The nanobody covered a patch of strands and loops on its target, a WYL domain-containing protein from unclassified Nitrososphaerota. This surface combined nonpolar side chains, glycine-containing loops and a few charged groups.

Target sequence: MNTSIIRNAIANKEVIEFTYQGYPRVAEPHVYGIKAGKRKILVYQIGGLTSSGKIPDWRLVNIDEISGLRVIKDQKFAGPREYHEANYKDWDTVIASAK

Starting nanobody: QVQLVESGGGLVQAGGSLRLSCAASGSTISDYHVGWYRQAPGKQRDFLAVILSDGDTTYADSVKGRFTISRDNAKNTAYLQMNSLKVEDTAVYYCAAVRPFSTSASYWGQGTQVTVSS

Here is the predicted structure of the unmutated complex.
Amino acid sequence: MNTSIIRNAIANKEVIEFTYQGYPRVAEPHVYGIKAGKRKILVYQIGGLTSSGKIPDWRLVNIDEISGLRVIKDQKFAGPREYHEANYKDWDTVIASAK
Amino acid sequence: QVQLVESGGGLVQAGGSLRLSCAASGSTISDYHVGWYRQAPGKQRDFLAVILSDGDTTYADSVKGRFTISRDNAKNTAYLQMNSLKVEDTAVYYCAAVRPFSTSASYWGQGTQVTVSS
């Protein structure tokens, strides 16, 4: 996995598309880091498919399981979203975060 | 808008084969990512296979080597070839489609039952 694409998409607030657990997803990448010893990205899924059927919603994604990663050049997001991150706190390391 | 209709489900003996079809209308299927999923009673929906609009395919480990996803653009249809079926493959099978790079709504078929008897 080329993590520079993810870090740049977070810094530039660019929407990405990727496949995760067999579901193509369109999402805003918000945080990339180490959580519970694994490389993860916190995304806000705004399109595509999901097993739960809830879109939009937050997804915590194991970066080593994503494929087909592409940046959608003409789609940006506004930046951090207002929410409580109780379920997504306690990162071991934050490598990149949307500002 | 695309409409998806699955067919090809039914009762089959363990070790047998089925081919599921996902016929699309209202749009060109090759413009979409298309996937096959299944759900058994009381379980979460499982991913099986996906073919992206550019032709790339991905399979769940549990079906790799037994299931093959394909599409026929001339017939506007995606397929799931299922070989070496096992009792645990019993489920309702769904096809789904979504446009690449889009926040548009996803489209799902109504599902087709596959029952594998021992």

Residues are numbered sequentially along each chain, not by an antibody scheme. All structures and outcomes were computed, and none came from experiment.

## Design 1: H33N

Introducing H33N into the binder decreased its predicted affinity. In CDR1, His33 had hydrogen-bonded to target Glu17 and rested against target Pro24. With asparagine, no reliable binding mode emerged, perhaps because the shorter side chain could not do both jobs. The starting nanobody remained the running best.

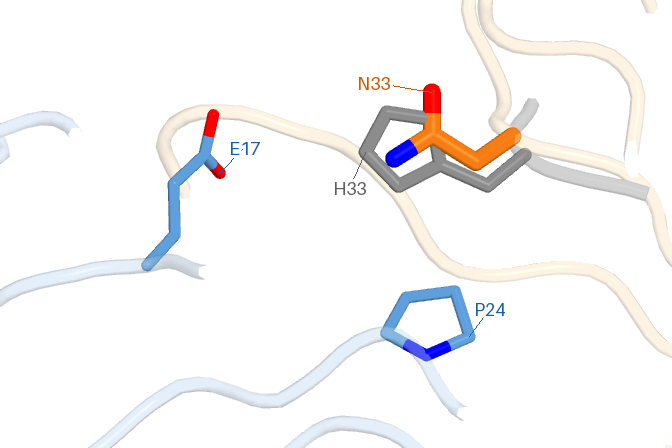
H33N beside target Glu17 and Pro24, with the old side chain gray, the new one orange and target residues blue. These views use one predicted model apiece and draw its polar contacts as dashes; only those that persist from model to model count as bonds in the text.

## Design 2: D54Q/F101Y

In silico, D54Q/F101Y made little difference to affinity and was not kept. Replacing Asp54 in CDR2 removed a salt bridge to target Arg70. In CDR3, Tyr101 retained the phenylalanine's contacts and added hydrogen bonds to target Arg70 and Gln75, so loss and gain may have cancelled.

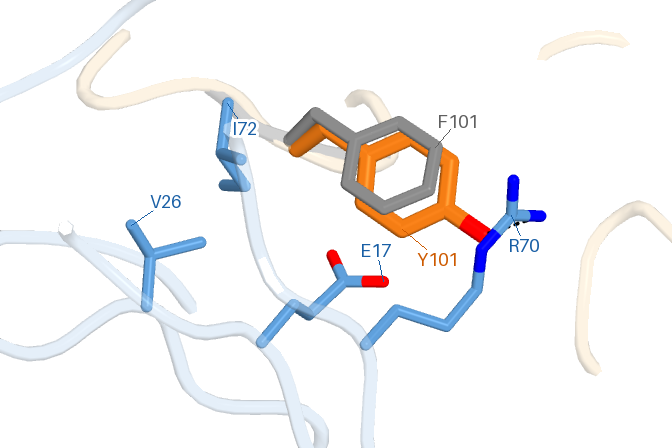
F101Y with target Glu17, Val26, Arg70 and Ile72.

## Design 3: P100I/S106I

Computationally, the binder carrying P100I/S106I bound less well than the running best. In CDR3, Pro100 had grazed target Glu17, while Ser106 lay against target Leu49. The new complex could not be placed with confidence, and neither isoleucine could be blamed alone.

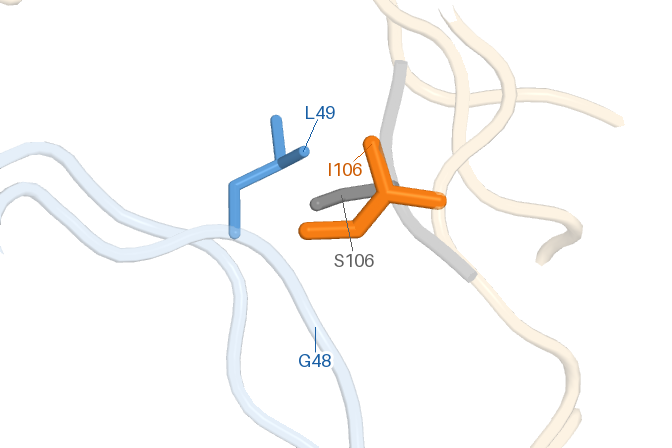
S106I with target Gly48 and Leu49.

## Design 4: R99K

Edited by R99K, the binder was expected to bind about as strongly as before. Arg99 in CDR3 had only brushed target Glu17, and lysine kept the positive charge without a stable contact. Binder Ser106 lost its packing against target Leu49, apparently at little cost. The swap was set aside.

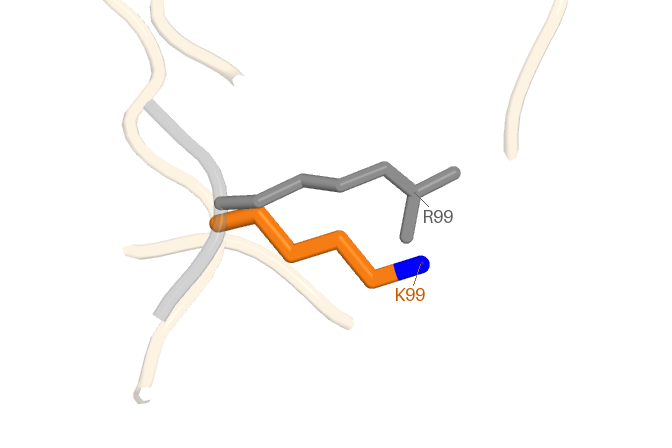
The R99K swap in the binder.

## Design 5: L52I/S102Q/S106K

Incorporating L52I/S102Q/S106K reduced predicted affinity. Binder Leu52 had lightly touched target Thr19 and Pro24, binder Ser102 had skimmed target Val26, Gly47 and Gly48, and binder Ser106 had leaned on target Leu49. Longer side chains in place of the serines may have crowded that loop, but the model was too uncertain to tell.

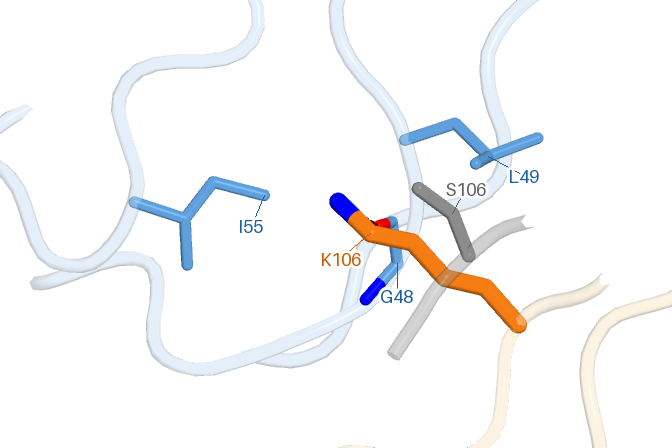
S106K with target Gly48, Leu49 and Ile55.

## Design 6: R99N/S106T

Introducing R99N/S106T lowered computed affinity and left no dependable binding geometry. One swap removed a positive charge near target Glu17, and the other added a branched side chain beside target Leu49. Either could have been responsible.

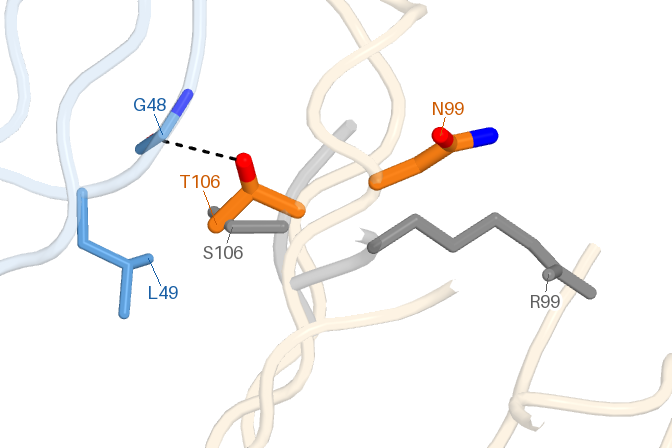
S106T and R99N, shown with target Gly48 and Leu49.

## Design 7: H33D/R99K

In silico, H33D/R99K lowered affinity sharply, and the binder found no convincing position. Because R99K alone had been neutral, Asp33 was the likely cause. It replaced the hydrogen-bond partner of target Glu17 with a negative charge that probably repelled it.

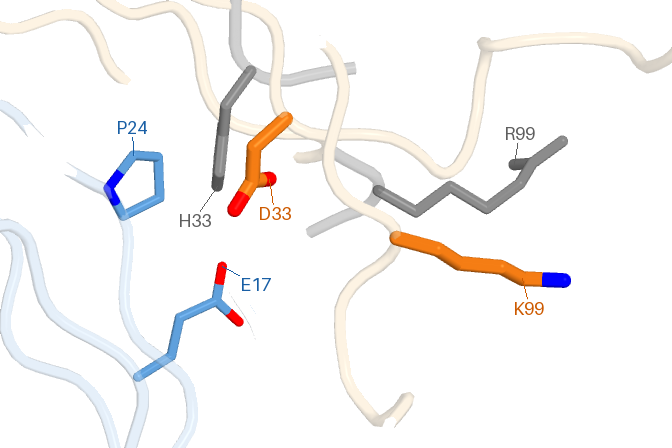
H33D and R99K, shown with target Glu17 and Pro24.

## Design 8: S102T

Computationally, the binder carrying S102T bound comparably to the running best. Threonine still grazed target Val26 but traded faint contacts with target Gly47 and Gly48 for equally faint ones with Glu17 and Ile72. Binder Phe101 stopped packing against target Ile72. The starting sequence stayed in place.

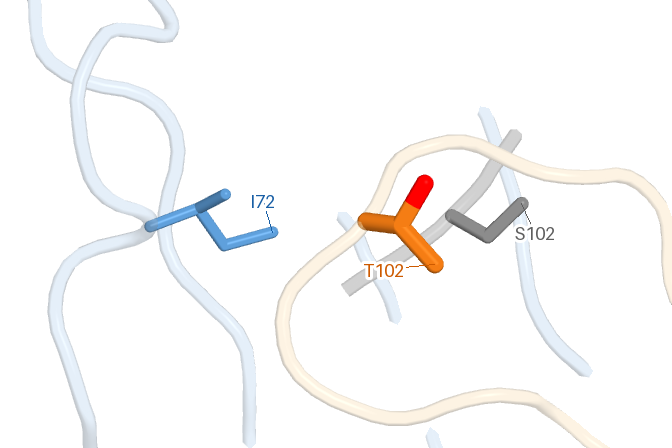
S102T beside target Ile72.

## Design 9: V98A/P100A/F101G

Edited by V98A/P100A/F101G, the binder was predicted to bind far more strongly, and it became the running best. Binder Ala98 kept the valine's contacts with target Gly48 and Leu49 but not Pro24, and binder Ala100 still brushed target Glu17. Binder Gly101 gave up the ring's packing against target Glu17, Arg70 and Ile72, yet preserved the backbone hydrogen bond to Glu17, which needs no side chain.

In the framework, Trp108 gained contact with target Tyr23, while Tyr37 lost contact with target Leu49. These contacts did not explain so large a gain. Smaller, less constrained residues may have let CDR3 settle more comfortably.

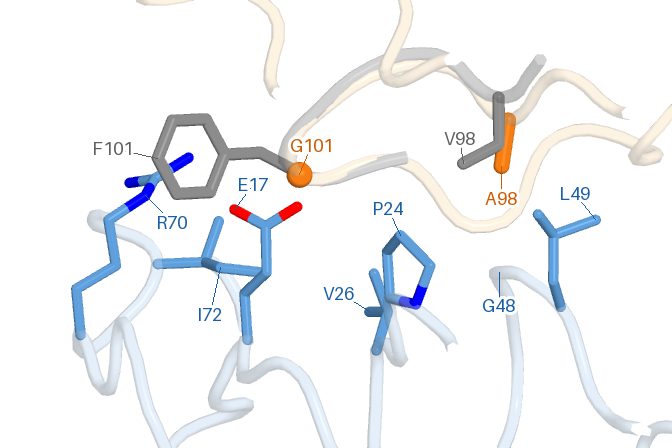
F101G and V98A with target Glu17, Pro24, Gly48, Leu49, Arg70 and Ile72.

## Design 10: A97M

Incorporating A97M left predicted affinity essentially unchanged, and the swap was dropped. Like alanine, methionine at this CDR3 position only grazed target Leu49, so its extra length added no packing.

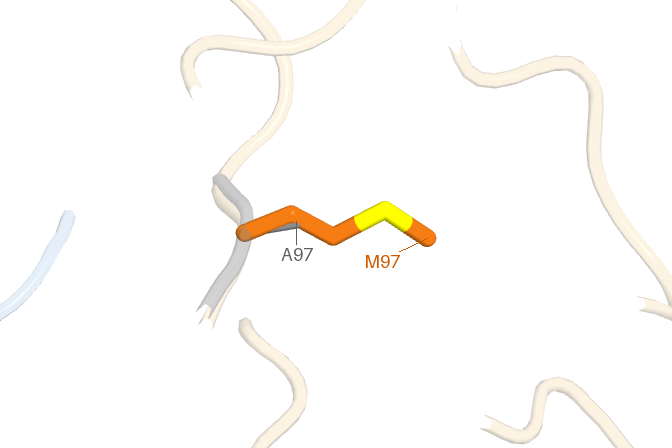
The A97M swap in the binder.

## Design 11: S104K/A105K

Introducing S104K/A105K increased predicted affinity, and both swaps joined the running best. Neither CDR3 position held a stable target contact before or after, so contacts offered no explanation. Longer-range electrostatics or a change in loop shape may have contributed.

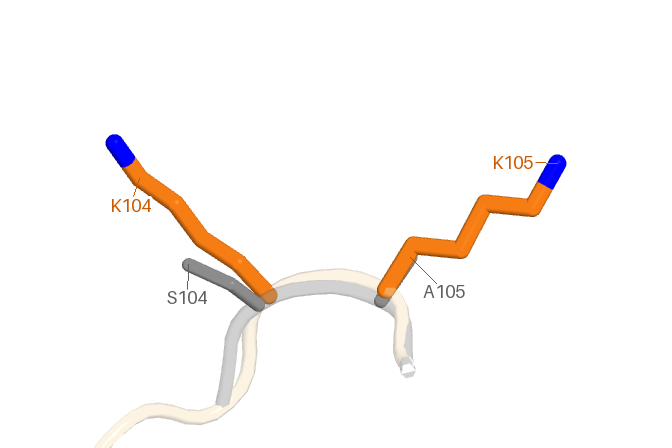
The S104K and A105K swaps in the binder.

## Design 12: S102E

In silico, S102E weakened binding greatly. Binder Ser102 had lain just within reach of target Val26, Gly47 and Gly48, and glutamate left no trustworthy model of the complex. Since threonine had been tolerated earlier, the trouble was probably greater length or a negative charge near target Glu17.

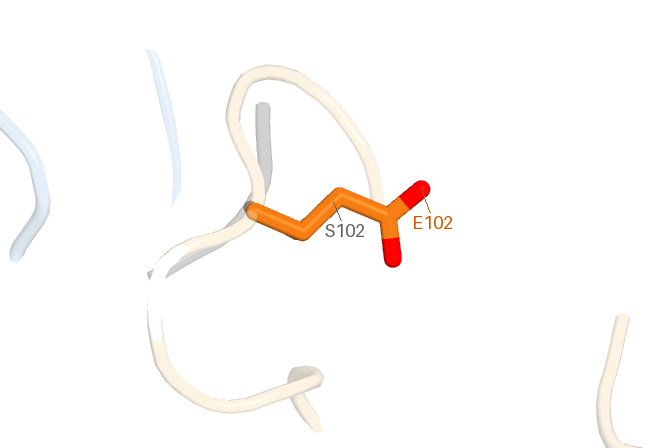
The S102E swap in the binder.

## Design 13: A98V

Computationally, the binder carrying A98V bound unfavorably compared with the running best. The restored valine contacted target Gly48 and Leu49 as alanine had, but binder Ser106 lost a hydrogen bond to the Gly48 backbone. This single reversal supported keeping Ala98, whose smaller size may have let CDR3 sit closer.

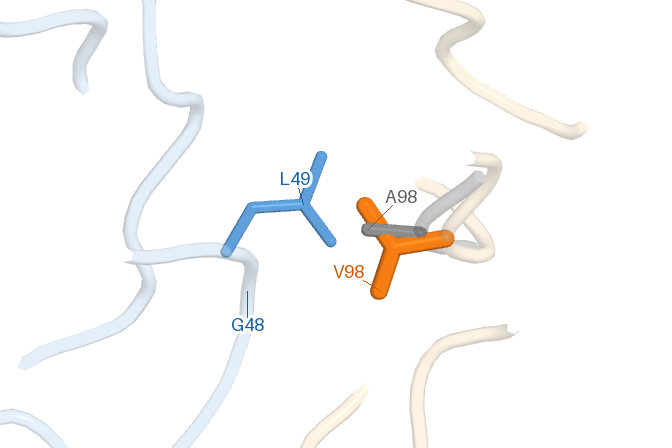
A98V with target Gly48 and Leu49.

## Design 14: S106G

Edited by S106G, the binder was expected to bind more strongly, and it became the running best. Serine had hydrogen-bonded to the backbone of target Gly48 and rested on Leu49. Glycine instead made a backbone-to-backbone hydrogen bond with Gly48. Binder Lys104 gained the same kind of bond to that residue, and binder Lys105 came to lie against target Ile55. Removing the side chain apparently let the two main chains pair.

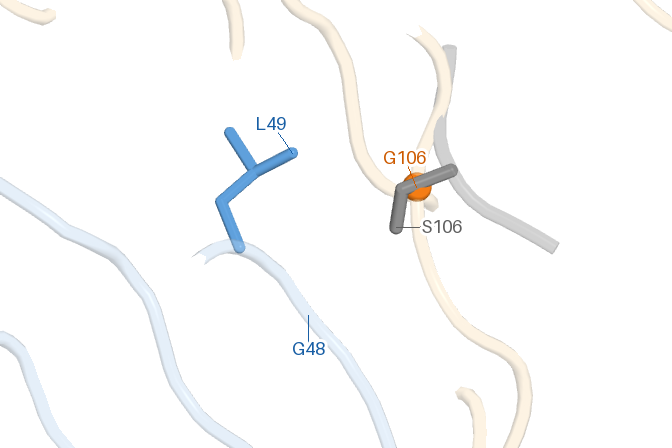
S106G with target Gly48 and Leu49.

## Design 15: A96M

Incorporating A96M reduced predicted affinity steeply. At the base of CDR3, methionine kept alanine's contact with target Leu49 and also reached Pro24. However, binder Val50 lost its hold on target Pro24, and binder Ala98 came away from target Gly48 and Leu49. The larger side chain seemed to wedge its neighbors off the surface.

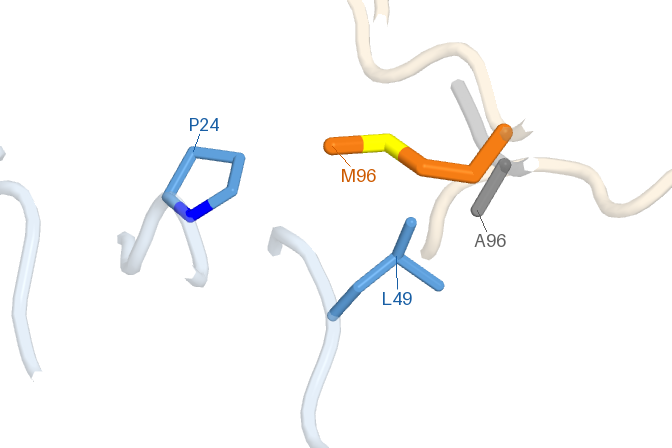
A96M with target Pro24 and Leu49.

## Design 16: G106S/Y107E

Introducing G106S/Y107E greatly decreased computed affinity. Binder Ser106 recovered its earlier contacts, but the backbone pairing with target Gly48 disappeared, as did the contact between binder Lys105 and target Ile55. Binder Glu107 also lost the tyrosine's light touch on target Leu49. Undoing S106G probably explained part of the drop, while the glutamate's share was not isolated.

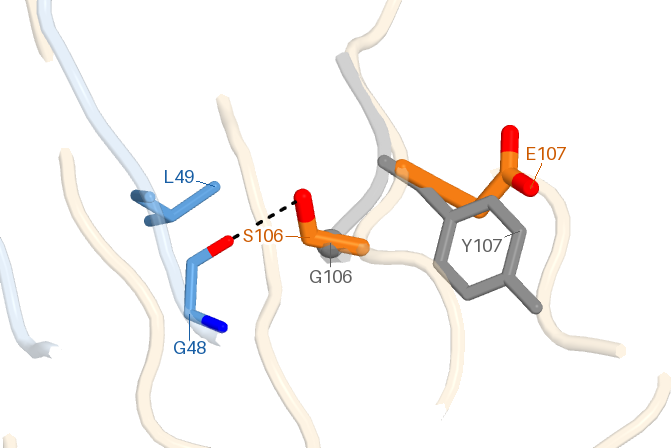
G106S and Y107E with target Gly48 and Leu49.

## Design 17: V50T/L52F/T103V

In silico, V50T/L52F/T103V lowered affinity. In CDR2, Thr50 exchanged valine's packing against target Pro24 for a hydrogen bond to the backbone of target Gly22, and Phe52 settled onto target Thr19. In CDR3, Val103 kept the contact with target Ile46 and added Val26 and Gln75. Losing the nonpolar contact with Pro24 may have outweighed these additions, although none of the swaps was tested alone.

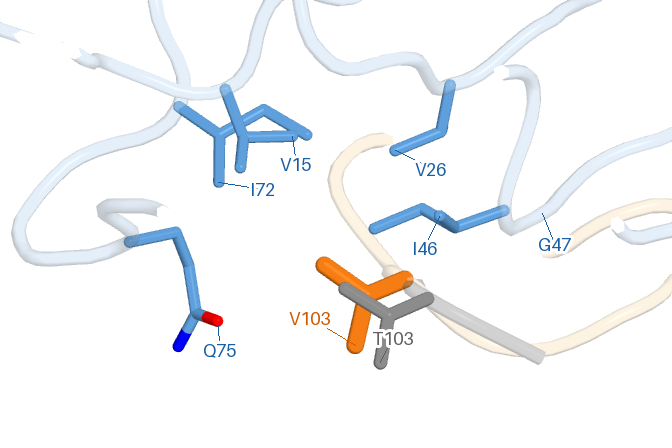
T103V with target residues including Val26, Ile46 and Gln75.

## The final design

The best design overall carried V98A/P100A/F101G/S104K/A105K/S106G, all in CDR3. It was predicted to bind far better than the starting nanobody, with a confidently modelled interface.

Final sequence: QVQLVESGGGLVQAGGSLRLSCAASGSTISDYHVGWYRQAPGKQRDFLAVILSDGDTTYADSVKGRFTISRDNAKNTAYLQMNSLKVEDTAVYYCAAARAGSTKKGYWGQGTQVTVSS

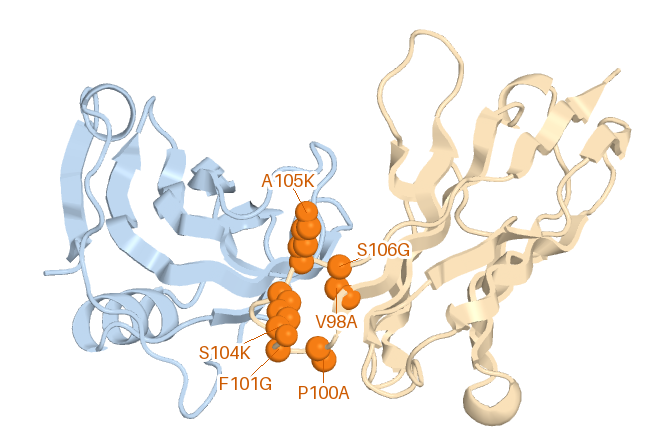
The final complex, with the target pale blue, the binder pale orange and side chains that differ from the start as orange spheres.

The predictions favored a binder that met target Glu17 with hydrogen bonds from His33 and the Gly101 backbone. Aromatic and nonpolar binder residues (Tyr37, Phe47, Val50 and Trp108) covered the target from Gln21 to Pro24, and binder Thr103 rested on target Ile46. Against target Gly48 and Leu49, small residues fared best: alanine at binder positions 96 and 98, and glycine at 106 for backbone pairing. Lysines at binder positions 104 and 105 were favored as a pair.

The predictions argued against replacing binder His33, placing an acidic residue at binder position 33 or 102, or adding bulk at 96, 98 or 106. On this surface, they favored a close backbone fit over extra side-chain contacts.